# Ranking variants of a minibinder against cytochrome c

The target was cytochrome c from a Gemmatimonadales bacterium.

Target sequence: MRWAVFPCLLALAAAPMQRAAAQAGGAAPKVTEQEYEGWRQYSVHCARCHGQDVLGNPVAANLLESVAPGGPAAEKEVFLKVVQQGRPPRGMPAFAGTMTPAQMEATYAYVRGRAEKRVPAGRPQRPGA

Starting binder sequence: MIKKIIKLLKDAYLFFKYIYRRYRRLLRKNRSGRNRRRLRRQYLQVVGSTAEMYFIQFLRIVN

Folding the sequences together gives this model.
Amino acid sequence: MRWAVFPCLLALAAAPMQRAAAQAGGAAPKVTEQEYEGWRQYSVHCARCHGQDVLGNPVAANLLESVAPGGPAAEKEVFLKVVQQGRPPRGMPAFAGTMTPAQMEATYAYVRGRAEKRVPAGRPQRPGA
Amino acid sequence: MIKKIIKLLKDAYLFFKYIYRRYRRLLRKNRSGRNRRRLRRQYLQVVGSTAEMYFIQFLRIVN
Repeated sequence: MRWAVFPCLLALAAAPMQRAAAQAGGAAPKVTEQEYEGWRQYSVHCARCHGQDVLGNPVAANLLESVAPGGPAAEKEVFLKVVQQGRPPRGMPAFAGTMTPAQMEATYAYVRGRAEKRVPAGRPQRPGA
Repeated sequence: MIKKIIKLLKDAYLFFKYIYRRYRRLLRKNRSGRNRRRLRRQYLQVVGSTAEMYFIQFLRIVN
């Protein structure tokens, strides 16, 4: 009467814990409508040189550093002037003929949000969607 | 029209001159074959997409 060891069917509980990928995160953080539009405009016009999600590209300026306090484009108006007029001798084309002023302002809002860590890397969640 | 085309060509020349020089400096600093291939892809992507942009701007000037 000492064969209680036979019902070892419960030993299947050694299955690894279902590690729900809590690190995967559910929905991306919401951003402002202007920041969402800025992500679209950045992806279309800026990412080819500055890297997707403002992550950088060795052949161009690091925009997170440029808009940081003390950076060469820390002020909004300086940022907008550079995008509008460009700096061709420094490897930045002019976008006045390609982007509207509203699109440039949206781009600034997105880059600023990235630099201030309000907008994470990746596709942002559209507000009101 | 002619002044806008001259400025466009000057701006394009200065841009591509700068980007090529920067690319060459990066190549001299990177001896890894993987890093050099990555830099070439990034350089060609920047050059190609920017040349397309200047071409579109040219078409807008002449239209």

All structures and binding outcomes described here were computed, and none was measured.

1. The starting design served as the first baseline. The edit p.Asp11Tyr replaced a residue in the binder's first helix that rested against target Pro88. The variant ranked far worse and could not be placed reliably on the target. A bulky ring may not have fitted where the short, charged aspartate sat.

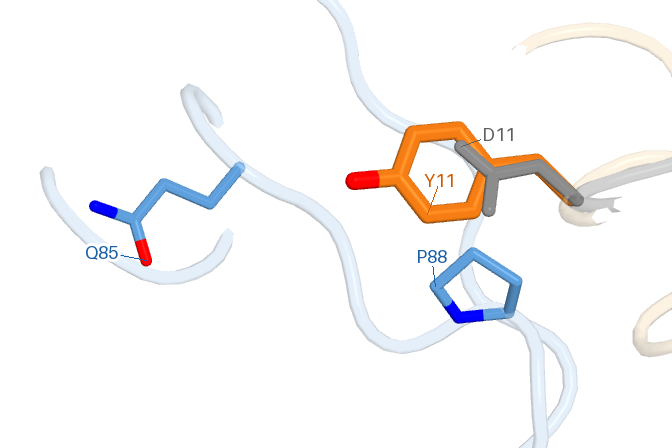
The p.Asp11Tyr variant is laid onto the baseline pose near target Gln85 and Pro88, with the old side chain gray, the new one orange and target residues blue. Throughout, dashed lines are the polar contacts of just the one model drawn; the text follows the consensus of the predictions, so the two can differ.

2. Further along that helix, p.Leu26Tyr changed a leucine that touched target Pro58 and Val59. This design was predicted to bind more weakly than the baseline. Its pose was uncertain, but those small nonpolar residues plausibly suited leucine better than a larger ring with a polar tip.

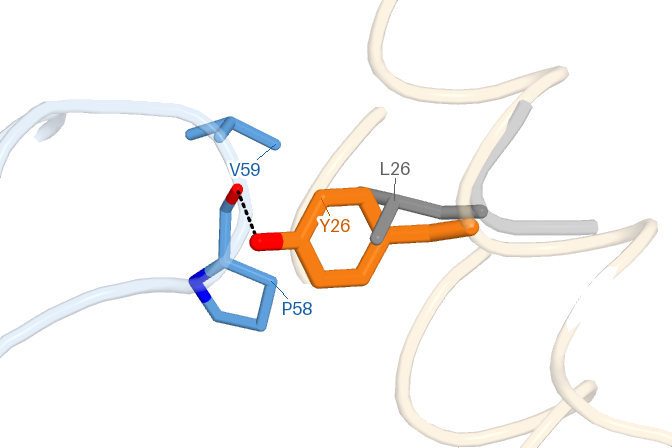
The edit p.Leu26Tyr is shown beside target Pro58 and Val59.

3. In the binder's second helix, p.Ser49Asp put an acid in place of a serine lying against target Arg48. The result ranked worse. Although opposite charges might have paired, no dependable pose emerged to show it. Aspartate's poor fit in helices, or the cost of shedding its water, may have outweighed any attraction.

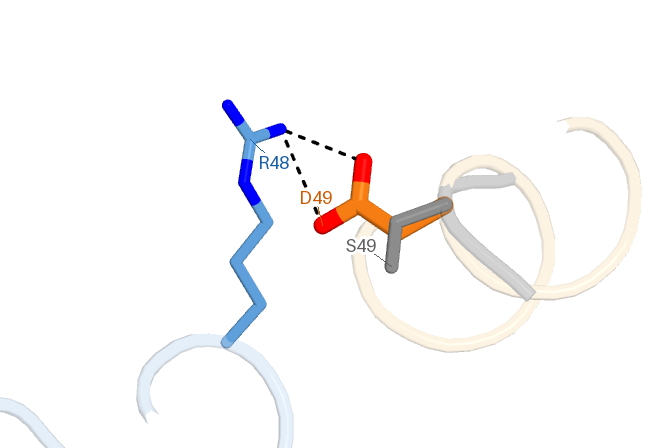
The edit p.Ser49Asp appears with target Arg48.

4. This round combined p.Arg22Gly, p.Ser49Glu and p.Gln57Met. Binder Arg22 had hydrogen-bonded to the backbone of target Pro58 and Val59, Ser49 had touched target Arg48, and Gln57 had bonded to the target's Ala94 backbone and Thr98. The variant was expected to be a much weaker binder, and its placement was unresolved. Removing hydrogen bonds from both helices was a likely cause.

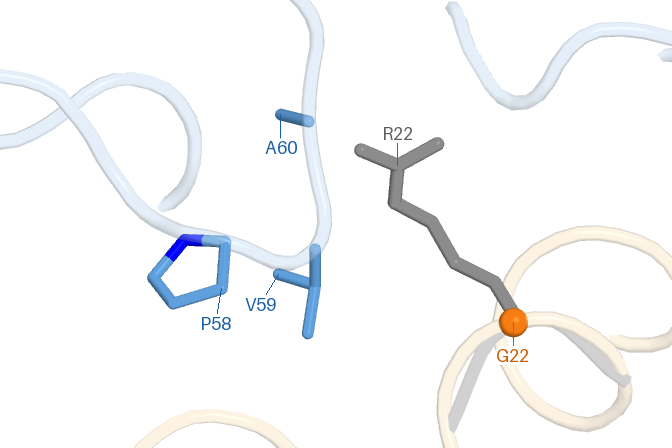
The edit p.Arg22Gly is overlaid on the baseline pose near target Pro58, Val59 and Ala60.

5. With p.Asp11Phe, the aspartate next to target Pro88 became a phenylalanine. The design ranked far worse and gave no trustworthy pose. Since tyrosine had fared similarly, the trouble probably lay in the ring's bulk or the lost charge, not the hydroxyl.

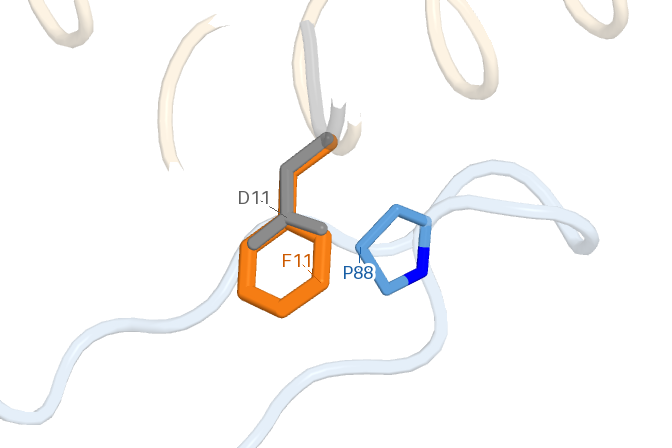
The edit p.Asp11Phe is overlaid on the baseline pose beside target Pro88.

6. The edits p.Leu14Ile, p.Gly48Glu and p.Glu52Tyr came together. Binder Leu14 had nestled against target Pro88 and Pro89, while binder Gly48 and Glu52 had no consistent target contact. Weaker binding was predicted, without a clear arrangement of the complex. Isoleucine branches closer to the backbone and may have met the prolines less well, though its effect was not isolated.

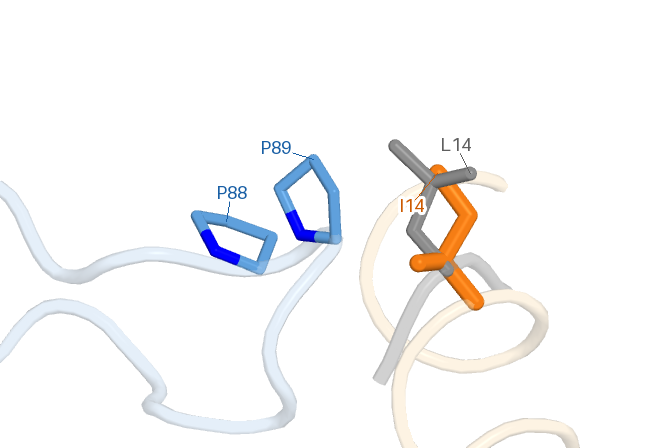
The edit p.Leu14Ile is drawn with target Pro88 and Pro89.

7. The single edit p.Thr50Lys lengthened a second-helix residue that only grazed target Arg48, Cys49 and Pro93. It ranked far worse than the baseline. No reliable contacts could be read, but a long, positive side chain may have been crowded between the proteins or repelled by target Arg48.

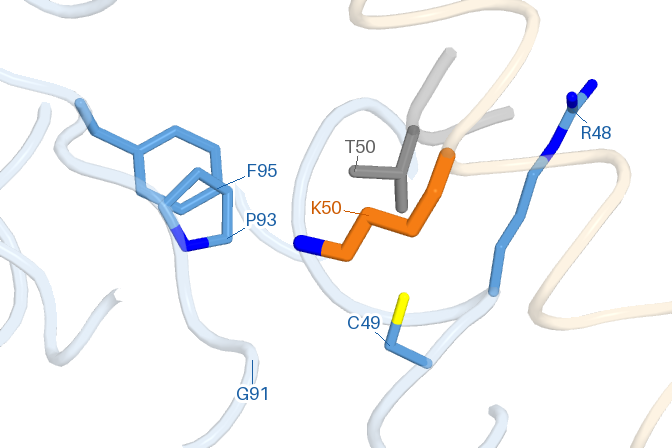
The edit p.Thr50Lys is shown among target Arg48, Cys49, Gly91, Pro93 and Phe95.

8. Next came p.Tyr18Asp, p.Thr50Tyr and p.Tyr54Val. Binder Tyr18 had lain across target Pro89, Arg90 and Gly91, whereas binder Thr50 and Tyr54 made only glancing contacts, both reaching target Pro93. This variant was expected to be a weaker binder. Its pose was unsettled, and losing the broad ring at position 18 was one possible explanation.

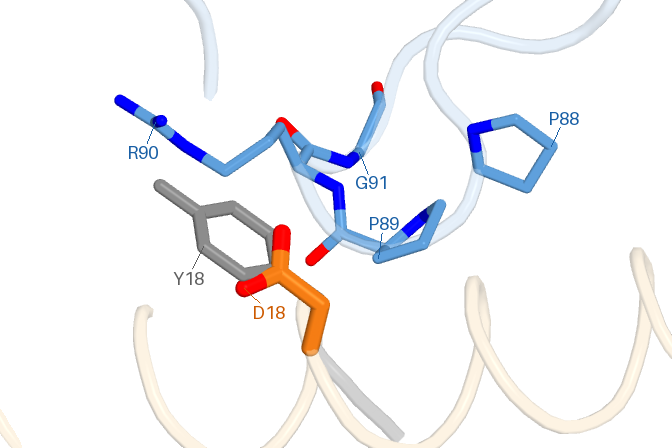
The edit p.Tyr18Asp is laid onto the baseline pose along target Pro88 to Gly91.

9. This round joined p.Leu14Ile, p.Tyr18Phe and p.Arg60Leu. Binder Leu14 and Tyr18 had covered the target loop from Pro88 to Gly91, and binder Arg60 had hydrogen-bonded to the backbone of target Gly97. The combination ranked worse, with no convincing placement. Leucine's side chain could not supply that bond, but the two subtler edits may also have contributed.

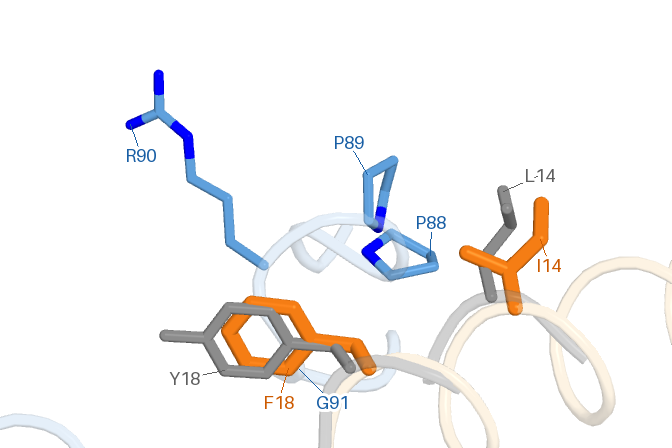
The edits p.Tyr18Phe and p.Leu14Ile appear with target Pro88 to Gly91.

10. On its own, p.Arg60Lys exchanged the arginine bonded to the backbone of target Gly97. The design ranked about the same, and the baseline was kept. Lysine made the same hydrogen bond, suggesting that either long, positive donor could serve here.

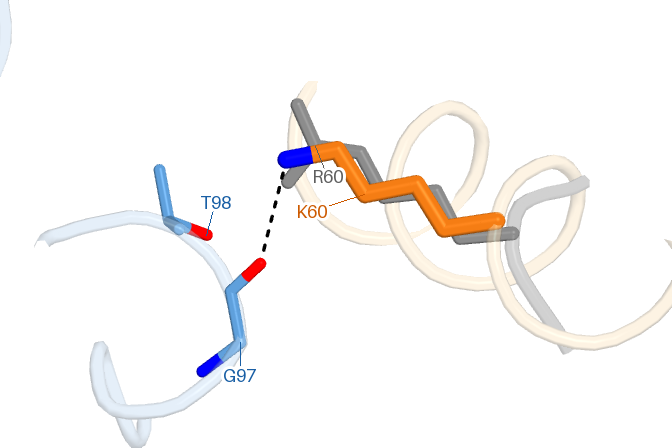
The edit p.Arg60Lys is shown near target Gly97 and Thr98.

11. The edits p.Tyr18Ser, p.Arg22Phe and p.Ser49Gln altered the binder's ring on target Pro89 to Gly91, its arginine bonded to target Pro58 and Val59, and its serine beside target Arg48. The variant was predicted to bind far more weakly. Its contacts could not be established, but shrinking the ring while removing arginine's hydrogen-bond donors probably loosened the hold on both target loops.

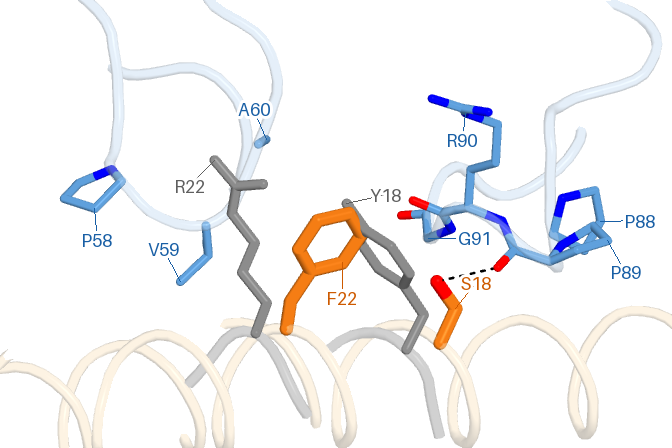
The edits p.Tyr18Ser and p.Arg22Phe are drawn with target Pro58 to Ala60 and Pro88 to Gly91.

12. In the second helix, p.Met53Gln replaced a methionine that sat against target Pro93 and Phe95. This design ranked better and became the baseline. Glutamine kept both contacts and added a hydrogen bond to the backbone of target Ala94, probably helping because it combined a similar reach with a polar tip. Elsewhere, binder Phe15, Ile19 and Thr50 gained contact with target Met92, Gly91 and Pro93, respectively, while binder Gln57 lost its bond to target Thr98.

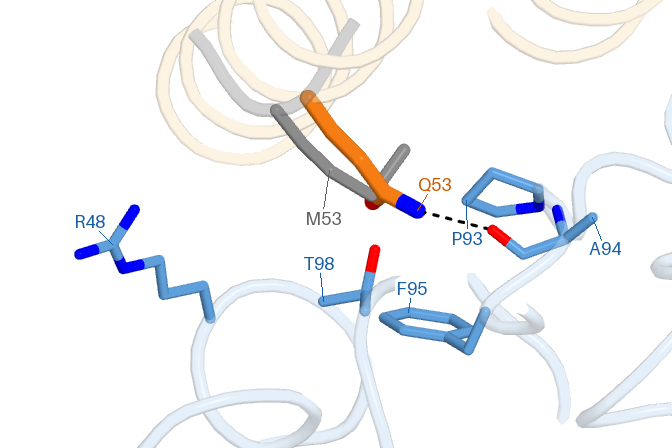
The edit p.Met53Gln is shown with target Arg48, Pro93, Ala94, Phe95 and Thr98.

13. With Gln53 carried forward, p.Arg22Ile, p.Val46Met and p.Gln57Tyr were added. Binder Arg22 had bonded to the target backbone at Pro58 and Val59, Val46 had touched target Cys49 and Val59, and Gln57 had bonded to target Ala94. A much weaker binder was expected, and no firm pose was obtained. Lost backbone bonds or crowding by the larger residues could have been responsible.

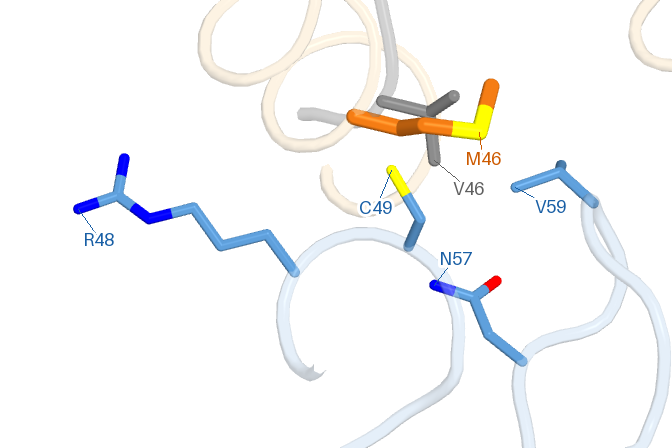
The edit p.Val46Met appears among target Arg48, Cys49, Asn57 and Val59.

14. This round combined p.Phe15Ser, p.Thr50Ile and p.Glu52Tyr. Binder Phe15 had shared a backbone-to-backbone hydrogen bond with target Pro88 and covered target Gly91 to Pro93. Binder Thr50 had touched target Pro93, and in this baseline binder Glu52 formed a salt bridge with target Arg48. The variant was predicted to bind far more tightly, and all three edits entered the baseline. Ser15 kept the backbone bond and the Gly91 contact and added another hydrogen bond to the Pro88 backbone. Ile50 merely brushed target Gly91 and Pro93, and Tyr52 had no lasting contact. Binder Tyr43 now met target Val59, while binder Gln45 bonded to the backbone of target Arg48 and binder Ser49 traded its packing against that arginine for a hydrogen bond. Binder Leu14 and Tyr18 lost touch with target Pro88 and Gly91, respectively. The smaller serine may have let the helices settle differently, but no single edit could be credited.

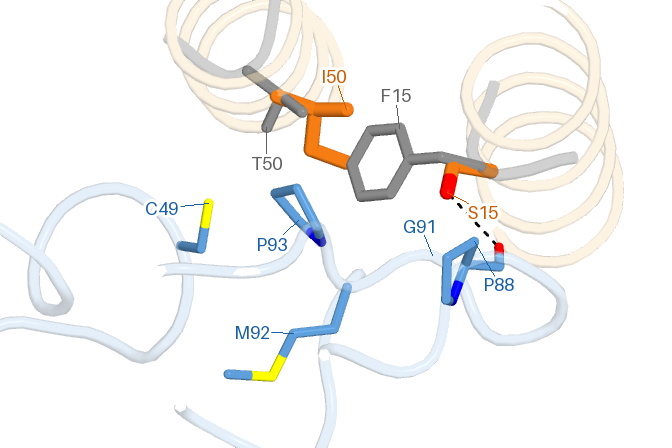
The edits p.Phe15Ser and p.Thr50Ile are shown with target Cys49, Pro88, Gly91, Met92 and Pro93.

15. The edits p.Gln45Ser, p.Ile50Pro and p.Ile56Val all fell in the second helix. Binder Gln45 had leaned on target Arg48 and bonded to its backbone, Ile50 had skimmed target Gly91 and Pro93, and Ile56 had just reached target Thr98. The design ranked far worse and lacked a dependable pose. Proline probably disrupted the helix, and serine may have been too short to replace glutamine's bond.

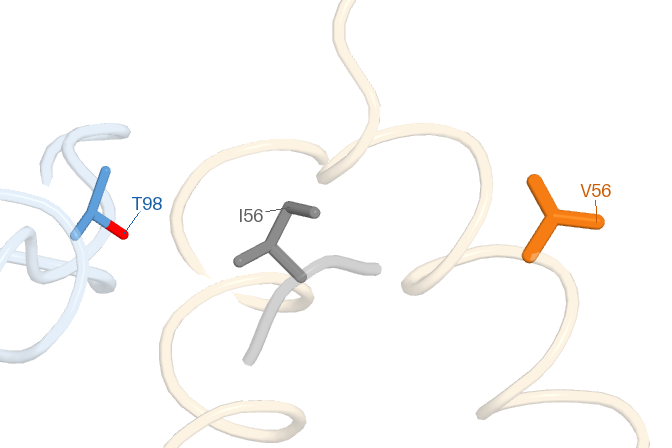
The edit p.Ile56Val is overlaid on the baseline pose beside target Thr98.

16. Next were p.Arg22Lys, p.Ile50Asn and p.Tyr54Phe. In the baseline, binder Arg22 bonded to the backbone of target Pro58, Val59 and Ala60, while Ile50 lightly touched target Gly91 and Pro93 and Tyr54 rested on that proline. The variant was predicted to bind more weakly. Lys22 touched target Val59 but made none of those bonds, Asn50 bonded to the target's Gly91 backbone, and both Asn50 and Phe54 contacted target Pro93. Binder Ser15 lost its extra bond to target Pro88, and binder Tyr43 left target Val59. Arginine's branched array of donors may have mattered more than its charge, although the edits were not separated.

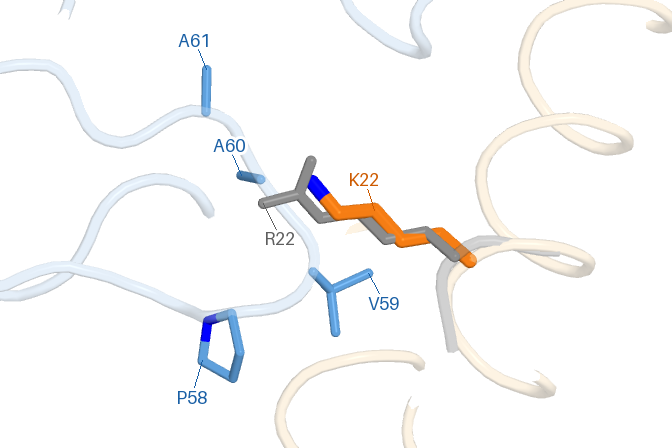
The edit p.Arg22Lys is drawn with target Pro58, Val59, Ala60 and Ala61.

17. In the first helix, p.Leu14Phe, p.Tyr18Trp and p.Leu26Asp were made together. Binder Leu14 had touched target Pro89, Tyr18 had met target Pro89 and Arg90, and Leu26 had lain against target Pro58 and Val59. The result ranked far worse. Phe14 only grazed target Pro88 and Pro89, Trp18 shifted to target Arg90 and Gly91, and Asp26 made no persistent contact. Binder Leu39 and Gln42 also lost target Pro58, and binder Arg22 lost its bond to target Ala60. Uncovering the nonpolar patch around Pro58 plausibly outweighed gains such as a bond from binder Gln42 to target Asn57.

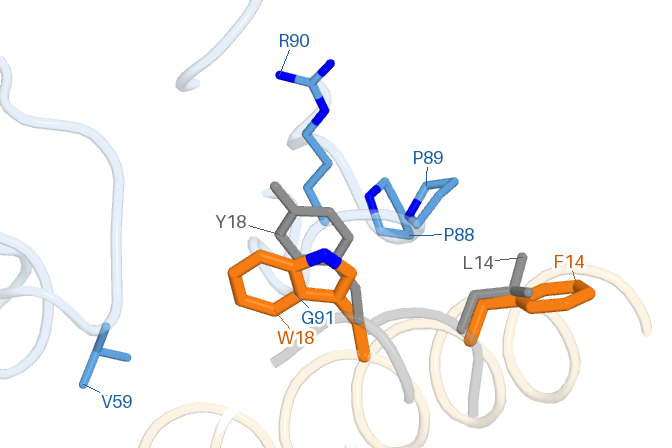
The edits p.Tyr18Trp and p.Leu14Phe appear with target Val59 and Pro88 to Gly91.

The best design overall came from round 14. It carried p.Phe15Ser, p.Thr50Ile, p.Glu52Tyr and p.Met53Gln, ranked far better than the start, and had a confidently predicted interface.

Final binder sequence: MIKKIIKLLKDAYLSFKYIYRRYRRLLRKNRSGRNRRRLRRQYLQVVGSIAYQYFIQFLRIVN

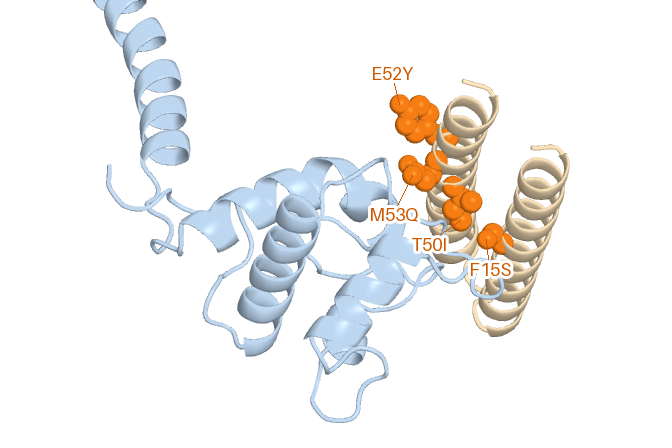
The whole final complex shows the target in pale blue, the binder in pale orange and side chains that differ from the start as orange spheres.

The predictions favored a binder that laid nonpolar surface against the target's proline-rich loops and offered hydrogen bonds to their exposed backbone. At target Pro58 to Ala60, this meant an arginine at binder position 22, surrounded by Leu26, Leu39, Gln42, Tyr43 and Val46. Along target Pro88 to Gly91, the preferred binder had a short Asp11, aliphatic Leu14 and Ile19, a small polar Ser15 and an aromatic Tyr18. Against target Pro93 to Thr98, binder Gln53 supplied both packing and hydrogen bonds, supported by Tyr54, Gln57 and a long donor at position 60, where arginine and lysine ranked alike. Target Arg48 was met by the binder's neutral, polar Gln45 and Ser49.

As single edits, the predictions disfavored aromatic rings at binder position 11, tyrosine at 26, aspartate at 49 and lysine at 50. Combined edits argued, less directly, against replacing binder Arg22 or Tyr18, putting a charge at position 26, or introducing proline into the second helix.